# Shaping a nanobody against a TonB C-terminal domain

The target is a bacterial protein containing a TonB C-terminal domain. The site examined here combines a helix, the loop that follows it and the strand at the end of the chain.

Target sequence: MLRHPDIQYFVLLKRVFKTTFDPIGALRAAFTNNQITRGSVETVLGVTLDAKGNLAELFVFKSSGISEYDQETLRTIRASAPFSTPPQKLLDAEGVIRMSWTFTVYL

Starting nanobody: QVQLQESGGGLVQAGGSLRLSCAASGSISSSARLGWYRQAPGKQRELVAVILFGITDYADSVKGRFTISRDNAKNTVYLQMDSLRPEDTAVYYCNARSISDPVDQYWGQGTQVTVSS

Folding the sequences together gives this model.
């Protein structure tokens, strides 16, 4: 099969986020303080990149309920910037790519 | 690469005790989720005990009778099983899993525990 260029871009981003994301400290603190038990912890971020791969917008769309976990997901995005240049076909009429990224951990 | 090997299973009378061991042949992260599972004939594999961040949790059916522990120096996980019942008869499996990457996990081969009445 020919590789789809748009899929490869998101795979690249996911790889960078996976390498950068370090939630263990936040999860240990929350778990030890009885803020969570077994189950999943999930944050959804809104992420906008400009045509050069610079971070243009970042916000929490859905909080996990655990402030330190949310902050680690935000740190991950910021620490991963600047990103690889997006394929031009992914850019919208304003010249940006708007994404939703979900960070989930199962305990 | 990590390999897990269980030992300590066997035949025991009801009310007796066994201690299962799970030795790891490689480095296991101190933040790994370590657990014991069991599978009785004709049943699905079920979680028995888990230790994560030094905090333990148990299936309701074994609470107060089983204890999971970890010896980091020996790279070994234990399951102390007291007040054994015939319904505890199963193959017991050791599991180590990353909480951030669930495909990063390892299973032992299993050890048979048989509890006679």
């Amino acid at each position: 099969m020919l590789r789809h260029p748009d899929i490869q871009y998101f795979v690249l981003l996911k790889r960078v986020f996976k390498t950068t994301f370090d939630p263990i400290g936040a999860l240990r603190a929350a778990f030890t303080n009885n803020q969570i038990t077994r189950g999943s912890v999930e944050t959804v971020l809104g992420v906008t990149l400009d045509a050069k791969g610079n971070l243009a917008e970042l916000f929490v769309f859905k909080s996990s309920g655990i402030s330190e976990y949310d902050q680690e997901t935000l740190r991950t995005i910021r620490a991963s910037a600047p990103f690889s240049t997006p394929p031009q076909k992914l850019l919208d009429a304003e010249g940006v790519i708007r994404m939703s990224w979900t960070f989930t951990v199962y305990l | 690469q990590v390999q897990l090997q269980e030992s300590g299973g066997g035949l025991v009378q009801a009310g007796g005790s066994l201690r299962l061991s799970c030795a790891a042949s490689g480095s296991i992260s101190s933040s790994a989720r370590l657990g014991w599972y069991r599978q009785a004939p004709g049943k699905q594999r079920e979680l028995v005990a888990v230790i994560l961040f030094g905090i333990t949790d148990y299936a309701d059916s074994v609470k107060g009778r089983f204890t999971i522990s970890r010896d980091n120096a020996k790279n070994t996980v234990y399951l102390q099983m007291d007040s054994l019942r015939p319904e505890d008869t199963a193959v017991y499996y050791c599991n180590a899993r990353s909480i951030s990457d669930p495909v990063d996990q390892y299973w032992g081969q299993g050890t048979q525990v048989t509890v006679s009445s």

Residues are numbered sequentially along each chain, without an antibody numbering scheme. All structures and binding effects described here are computed, not measured. Each round makes one or more swaps in the nanobody and compares the result with the baseline, the best design so far.

At the start, the binder's CDR2 loop lies against the target's Ile24, Leu27, Arg28, Phe31, Arg38 and Leu107. CDR3 reaches the target's Lys18, Ile24 and Val105, and CDR1 also touches Ile24.

## Hydrophobic contacts along CDR2 and CDR3

The binder's Leu52 rests on the target's Phe31 and Leu107, while its Arg97 grazes Tyr106 and Leu107. Does Leu52Phe + Arg97Trp damage predicted binding? It does, and no reliable pose emerges. Two bulky rings may be hard to accommodate, though either swap could be responsible.

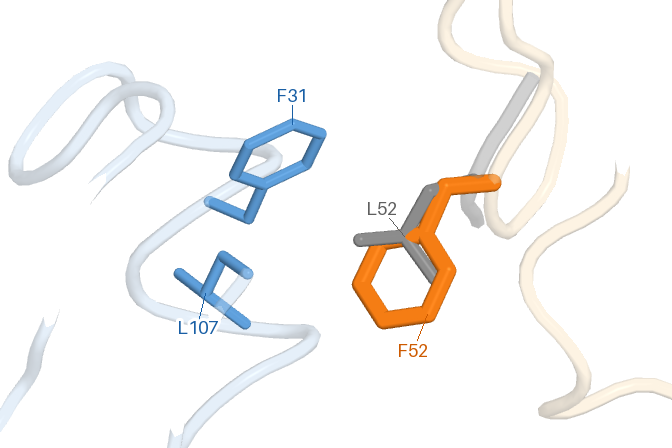
Leu52Phe overlaid on the earlier pose near the target's Phe31 and Leu107, with the old side chain gray, the new one orange and target residues blue. These views use one predicted model apiece and draw its polar contacts as dashes; the description keeps to bonds found in a majority of the models.

The binder's Ser100 only brushes the target's Pro23 and Val105. Following Ser100Phe, how does the design compare with the baseline? It is predicted to bind far better and becomes the new baseline. The ring packs against the target's Phe21, Pro23 and Val105, probably covering a hydrophobic patch that serine is too small and polar to use. The pose also shifts: binder residues 50, 55 and 57 gain contact with the target's Ile36, while Leu52 leaves Phe31 and Leu107.

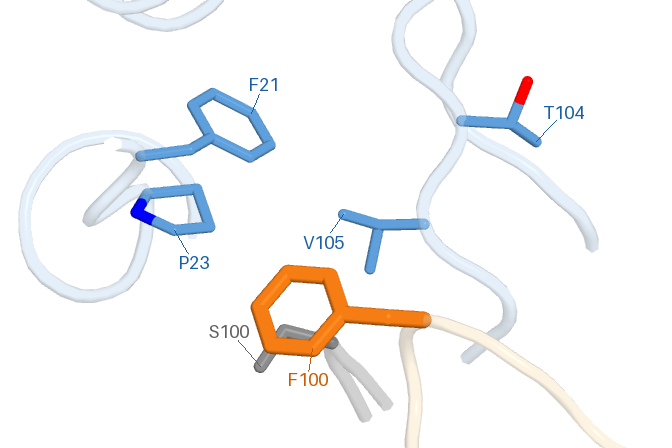
Ser100Phe beside the target's Phe21, Pro23, Thr104 and Val105.

The binder's Leu52 now leans on the target's Ile36. Does Leu52Ile loosen the predicted hold? No, it is about the same, and the baseline stays. Binder residues 52 and 53 pick up the target's Leu107 while several contacts with Ile36 disappear, apparently an even trade of hydrophobic surfaces.

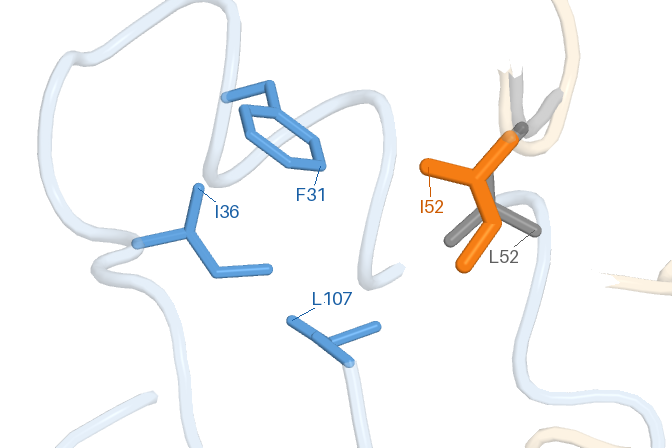
Leu52Ile with the target's Phe31, Ile36 and Leu107.

Next comes Ser31Asn + Leu52Tyr + Phe53Asn + Pro102Tyr. In the baseline, Ser31 touches the target's Ile24, Leu52 its Ile36 and Pro102 its Tyr106. The binder's Phe53 covers Ile24, Leu27 and Phe31 and makes a backbone hydrogen bond to Arg28. Is predicted binding harmed? Yes, severely, and the model finds no convincing pose. Putting polar asparagine against so much hydrophobic surface is a plausible cause, but the four swaps cannot be separated.

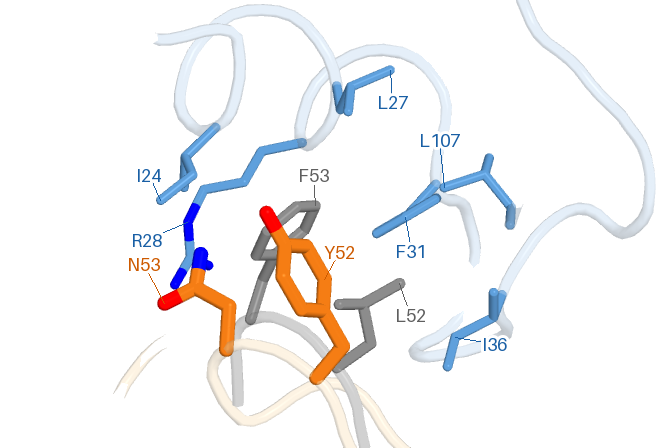
Phe53Asn and Leu52Tyr overlaid on the earlier pose, near the target's Ile24, Leu27, Arg28, Phe31, Ile36 and Leu107.

## The target's loop and terminal strand

The binder's Thr56 skims the target's Asn34 and Gln35, and its Arg97 hydrogen-bonds to the backbone of Tyr106. How does Thr56Val + Arg97Pro compare with the baseline? Predicted binding is far worse, with no dependable pose. Proline cannot donate that hydrogen bond and may distort the base of CDR3, although the valine could contribute too.

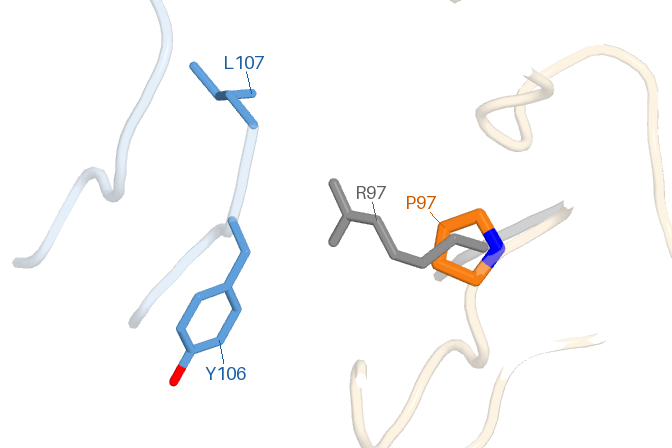
Arg97Pro overlaid on the earlier pose beside the target's Tyr106 and Leu107.

Beside the lightly engaged Thr56, the binder's Asp57 packs against the target's Ile36. Does Thr56Pro + Asp57Ser weaken the modelled grip? No, it is roughly unchanged, and the baseline is kept. Pro56 makes no lasting contact, but Ser57 hydrogen-bonds to the target's Arg38, and binder residues 52 and 53 reach Leu107. These gains may offset the packing lost at Ile36.

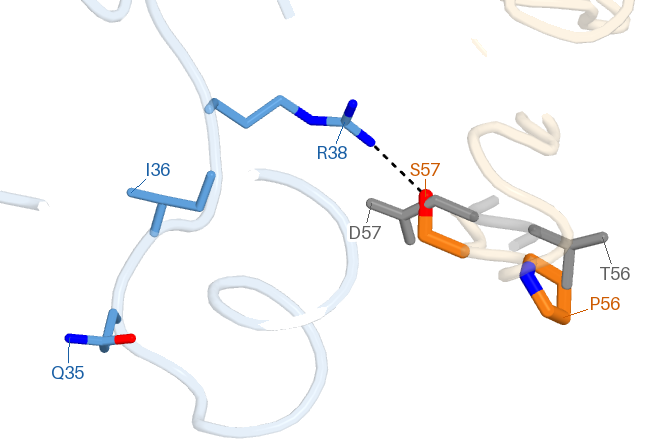
Asp57Ser and Thr56Pro near the target's Gln35, Ile36 and Arg38.

The binder's Phe53 sits on the target's Ile24, Leu27 and Phe31, and its Ile55 on Phe31, Asn34, Gln35 and Ile36. Does Phe53Ile + Ile55Leu hurt predicted binding? It doesn't: binding improves, and the pair enters the baseline. Ile53 packs against the target's Ile24, Leu27 and Arg28, and Leu55 against Phe31, Thr32 and Ile36. The binder's Thr56 also gains a backbone-to-backbone hydrogen bond with Asn34. Together, the reshaped side chains seem to let CDR2 settle closer to the target's loop.

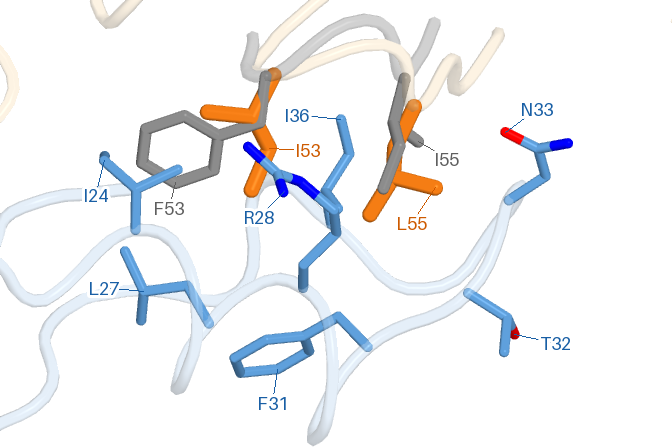
Ile55Leu and Phe53Ile among the target's Ile24, Leu27, Arg28, Phe31, Thr32 and Ile36.

The binder's Asp57 now touches the target's Asn34 and Ile36 and forms a salt bridge with Arg38, while Phe100 covers Phe21, Pro23 and Val105. After Asp57Asn + Phe100His, where does the design stand? It is predicted to bind worse than the baseline. Asn57 hydrogen-bonds to the backbone of the target's Phe31 and Asn34 but cannot form the salt bridge, and the more polar His100 keeps only Pro23. Either loss could explain the decline.

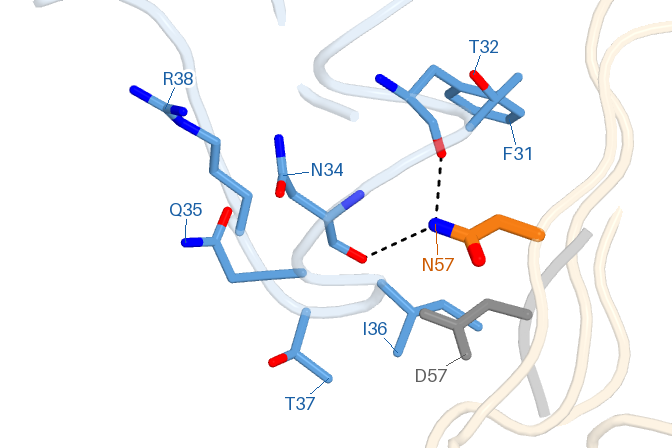
Asp57Asn beside the target's Phe31, Asn34, Ile36 and Arg38.

The next round tries Arg33Ser + Leu55Ile + Thr56Val + Tyr58Leu. The binder's Arg33 touches the target's Leu107, Leu55 meets Phe31, Thr32 and Ile36, Thr56 hydrogen-bonds to Asn33 and Asn34, and Tyr58 has no steady partner. Is the predicted hold reduced? Yes, greatly. The pose moves, Ser33 and Leu58 make no stable contact, Ile55 misses Thr32, and Val56 merely grazes Phe31. Losing the hydrogen bonds to the target's loop probably contributes, though no swap is isolated.

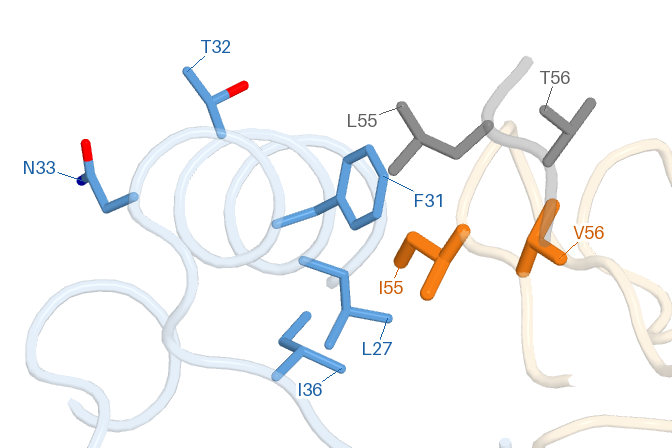
Leu55Ile and Thr56Val near the target's Phe31, Thr32, Asn33 and Ile36.

## The interface and its margins

The binder's Val103 makes no steady contact with the target. Does Val103Asp impair predicted binding? It does. Aspartate finds no partner either, yet the pose shifts, separating the binder's Arg33 from the target's Leu107 and Leu55 from Ile36, and breaking Thr56's backbone bond to Asn34. The effect appears indirect, perhaps through the shape of CDR3.

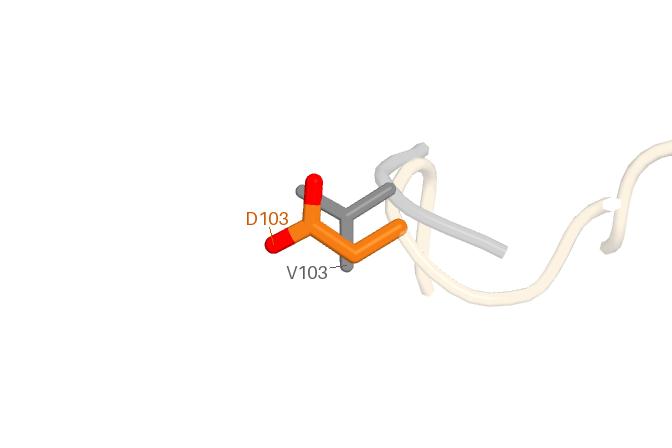
Val103Asp, with no target residue close enough to be drawn.

The binder's Leu52 lies just within reach of the target's Ile36 and Leu107, and Asp101 just within reach of Tyr106. How does Leu52Asp + Asp101Asn fare against the baseline? Far worse in the prediction, which yields no trustworthy pose. A charge between two hydrophobic residues is the likelier culprit, since it would shed water without finding a partner, but Asp101Asn is not tested alone.

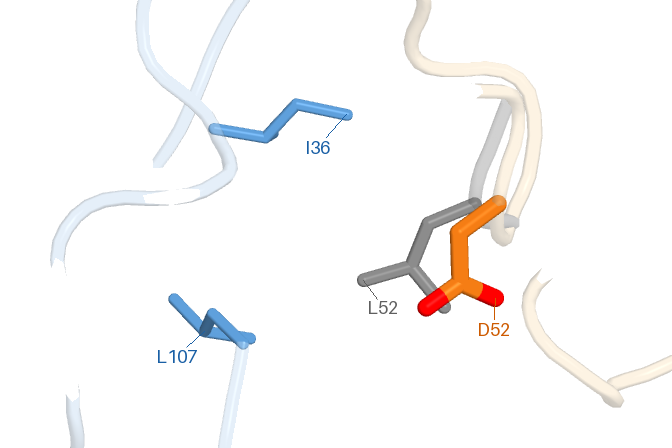
Leu52Asp overlaid on the earlier pose by the target's Ile36 and Leu107.

Now consider Leu52Phe + Gly54Ala + Leu55Ile + Phe100Val. Leu52 and Gly54 touch the target only lightly, the glycine at Asn33, while Leu55 covers the target's Phe31, Thr32 and Ile36, and Phe100 its Phe21, Pro23 and Val105. Does the modelled hold slacken? Yes, by a wide margin. In a shifted pose, Phe52 gains the target's Ile24, Phe31 and Leu107, but Ala54 has no steady contact, Ile55 keeps only Phe31, and Val100 makes only glancing contacts. The binder's Thr56 loses its bond to Asn34, and its Lys63 approaches the like-charged Arg38. The new packing seems unable to repay these costs.

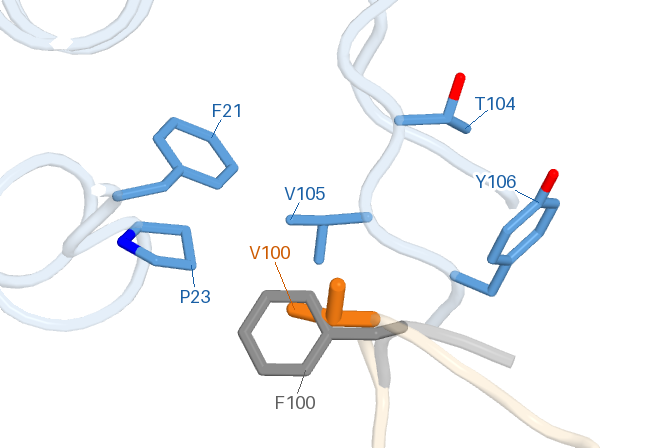
Phe100Val near the target's Phe21, Pro23, Thr104, Val105 and Tyr106.

The binder's Ser31 packs against the target's Ile24 and Leu52 grazes Ile36 and Leu107, whereas its Ala32 and Gln105 have no steady contacts. Does Ser31Asn + Ala32Tyr + Leu52Val + Gln105Asn damage predicted binding? No, it improves, and all four swaps are carried forward. Val52 packs on both Ile36 and Leu107, Ile53 reaches Leu107 as Arg33 leaves it, and the backbones of Ile53 and Gly54 hydrogen-bond to the target's Arg28. Asn31 only brushes Ile24, and the binder's Tyr32 and Asn105 stay unengaged. The compact valine may let CDR2 sit more snugly, but the gain belongs to the set.

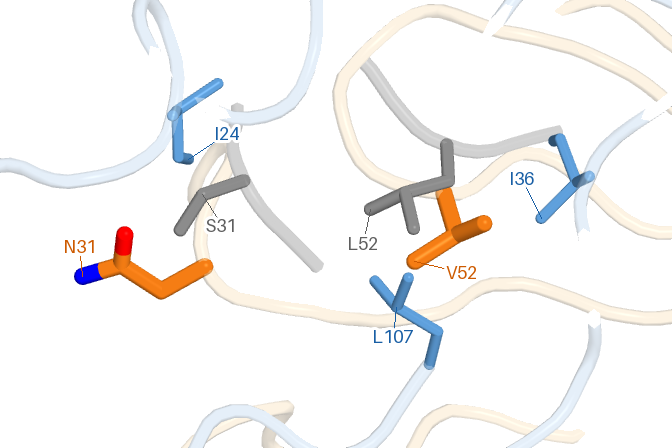
Leu52Val and Ser31Asn with the target's Ile24, Ile36 and Leu107.

## Around the target's Phe31, Arg38 and Tyr106

The binder's Leu55 still rests on the target's Phe31, Thr32 and Ile36, and Pro102 on Tyr106. Following Leu55Asp + Pro102Met, how does the design compare? Its predicted binding is far below the baseline's, and its pose is uncertain. Aspartate puts a charge on a largely hydrophobic surface, while methionine removes proline's restraint on CDR3. Both could matter.

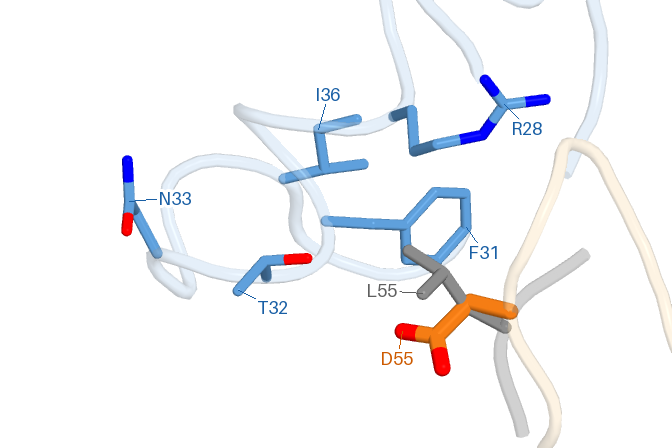
Leu55Asp near the target's Arg28, Phe31, Thr32 and Ile36.

The binder's Val50 has no steady contact, while Arg97 packs against the target's Tyr106 and hydrogen-bonds to its backbone. Does Val50Ile + Arg97Asn reduce the predicted hold? Yes, it weakens. Asn97, probably too short, loses Tyr106, although the binder's Arg33 takes over the hydrogen bond. Ile50 reaches the target's Arg38, and the binder's Ser30 engages Ile24 and Arg28. These additions apparently fail to compensate, as Val52 also leaves Ile36 and Ile53 gives up Leu107 and its bond to Arg28.

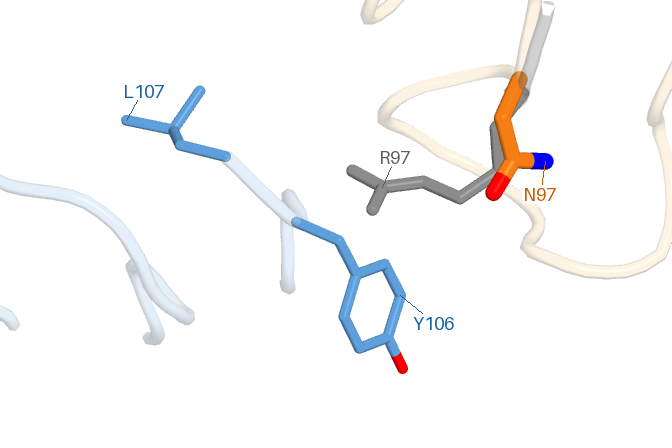
Arg97Asn beside the target's Tyr106 and Leu107.

The binder's Asp57 packs against the target's Asn34 and pairs with Arg38. Does Asp57Glu, which keeps the charge, harm predicted binding? It does, and heavily. The salt bridge survives, but the Asn34 contact goes, Val52 leaves the target's Ile36, and Ile53 and Gly54 lose their bonds to Arg28. Despite new contacts from the binder's Ser30 and Leu55, the extra carbon seems to push CDR2 out of position.

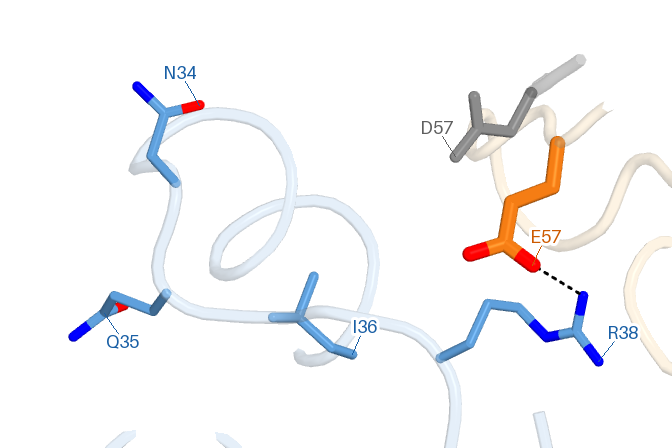
Asp57Glu with the target's Asn34, Gln35, Ile36 and Arg38.

The binder's Pro102 lies against the target's Tyr106. With Pro102Trp, how does the design measure up to the baseline? It is predicted to bind far worse. Tryptophan meets the target's Lys18 instead. The binder's Ser30 and Val50 gain contacts, but CDR2 again loses Val52's packing on Ile36 and both backbone bonds to Arg28. Replacing a small, rigid residue with a large one may disturb how the whole nanobody sits.

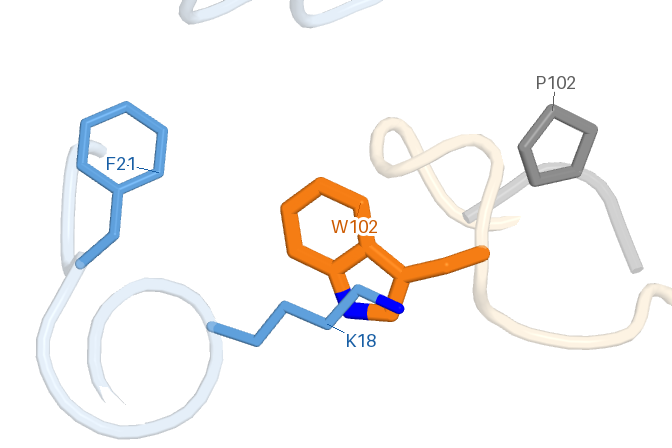
Pro102Trp near the target's Lys18 and Phe21, with the old binder overlaid on the new pose.

Another round combines Asn31Arg + Leu55Phe + Asp57Glu + Ile99Thr. The binder's Asn31 grazes the target's Ile24, Leu55 and Asp57 hold the loop from Phe31 to Arg38, and Ile99 packs on Val105 while pairing backbones with Tyr106. Is the predicted grip weakened? Yes, drastically, leaving no credible pose. Asp57Glu is already costly alone, so the part played by the other swaps is unknown.

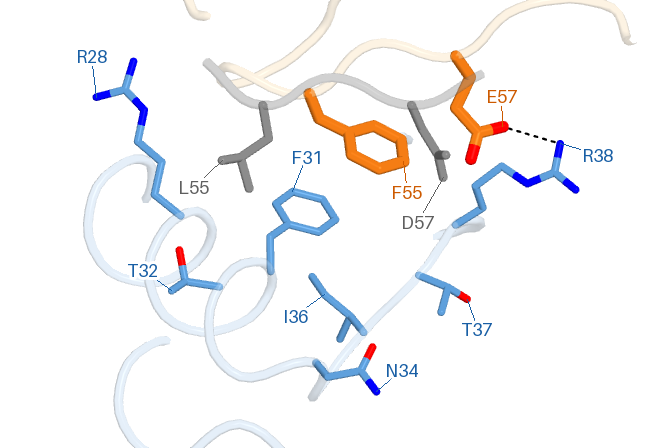
Leu55Phe and Asp57Glu near the target's Phe31, Thr32, Asn34, Ile36 and Arg38.

## What the target asks of a binder

The best design carries Ser31Asn + Ala32Tyr + Leu52Val + Phe53Ile + Ile55Leu + Ser100Phe + Gln105Asn. It is predicted to bind far better than the starting nanobody, with a confidently modelled interface.

Final nanobody: QVQLQESGGGLVQAGGSLRLSCAASGSISSNYRLGWYRQAPGKQRELVAVIVIGLTDYADSVKGRFTISRDNAKNTVYLQMDSLRPEDTAVYYCNARSIFDPVDNYWGQGTQVTVSS

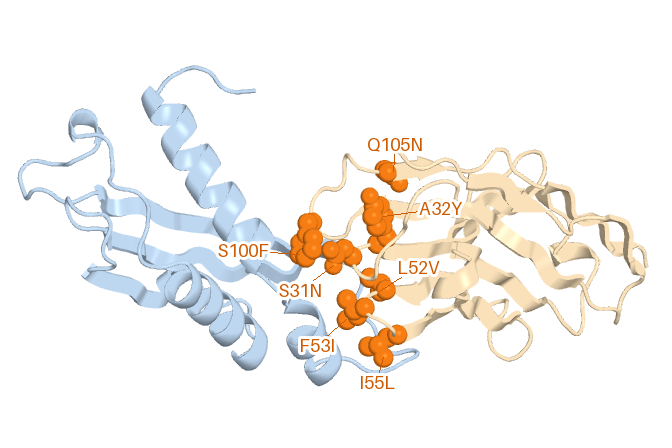
The final complex, with the target pale blue, the binder pale orange and side chains that differ from the start shown as orange spheres.

In CDR3, the predictions favor a large hydrophobic ring at position 100, covering the target's Phe21, Pro23 and Val105. Phenylalanine there is the one improvement traced to a single swap. Around it, they favor keeping the binder's Arg97, Ile99 and Pro102, which hold the target's strand at Val105 and Tyr106 through packing and hydrogen bonds to its backbone.

In CDR2, they favor aliphatic side chains, though these gains come from combined swaps: Val52 against the target's Ile36 and Leu107, Ile53 against Ile24, Leu27, Arg28 and Leu107, and Leu55 against Phe31, Thr32 and Ile36. Hydrogen bonds complete the fit, from the backbones of the binder's Ile53 and Gly54 to the target's Arg28, and from Thr56 to Asn33 and Asn34. At position 57, a short side chain that reaches the target's Arg38 seems to matter more than charge alone. The best design uses aspartate, and serine is tolerated in an earlier pairing.

The predictions argue against glutamate at binder position 57, tryptophan at 102 and aspartate at 103, each unfavorable on its own. With less certainty, they discourage aromatic rings at 52, polar or charged residues at 52, 53 and 55, and replacing Arg97 or Phe100.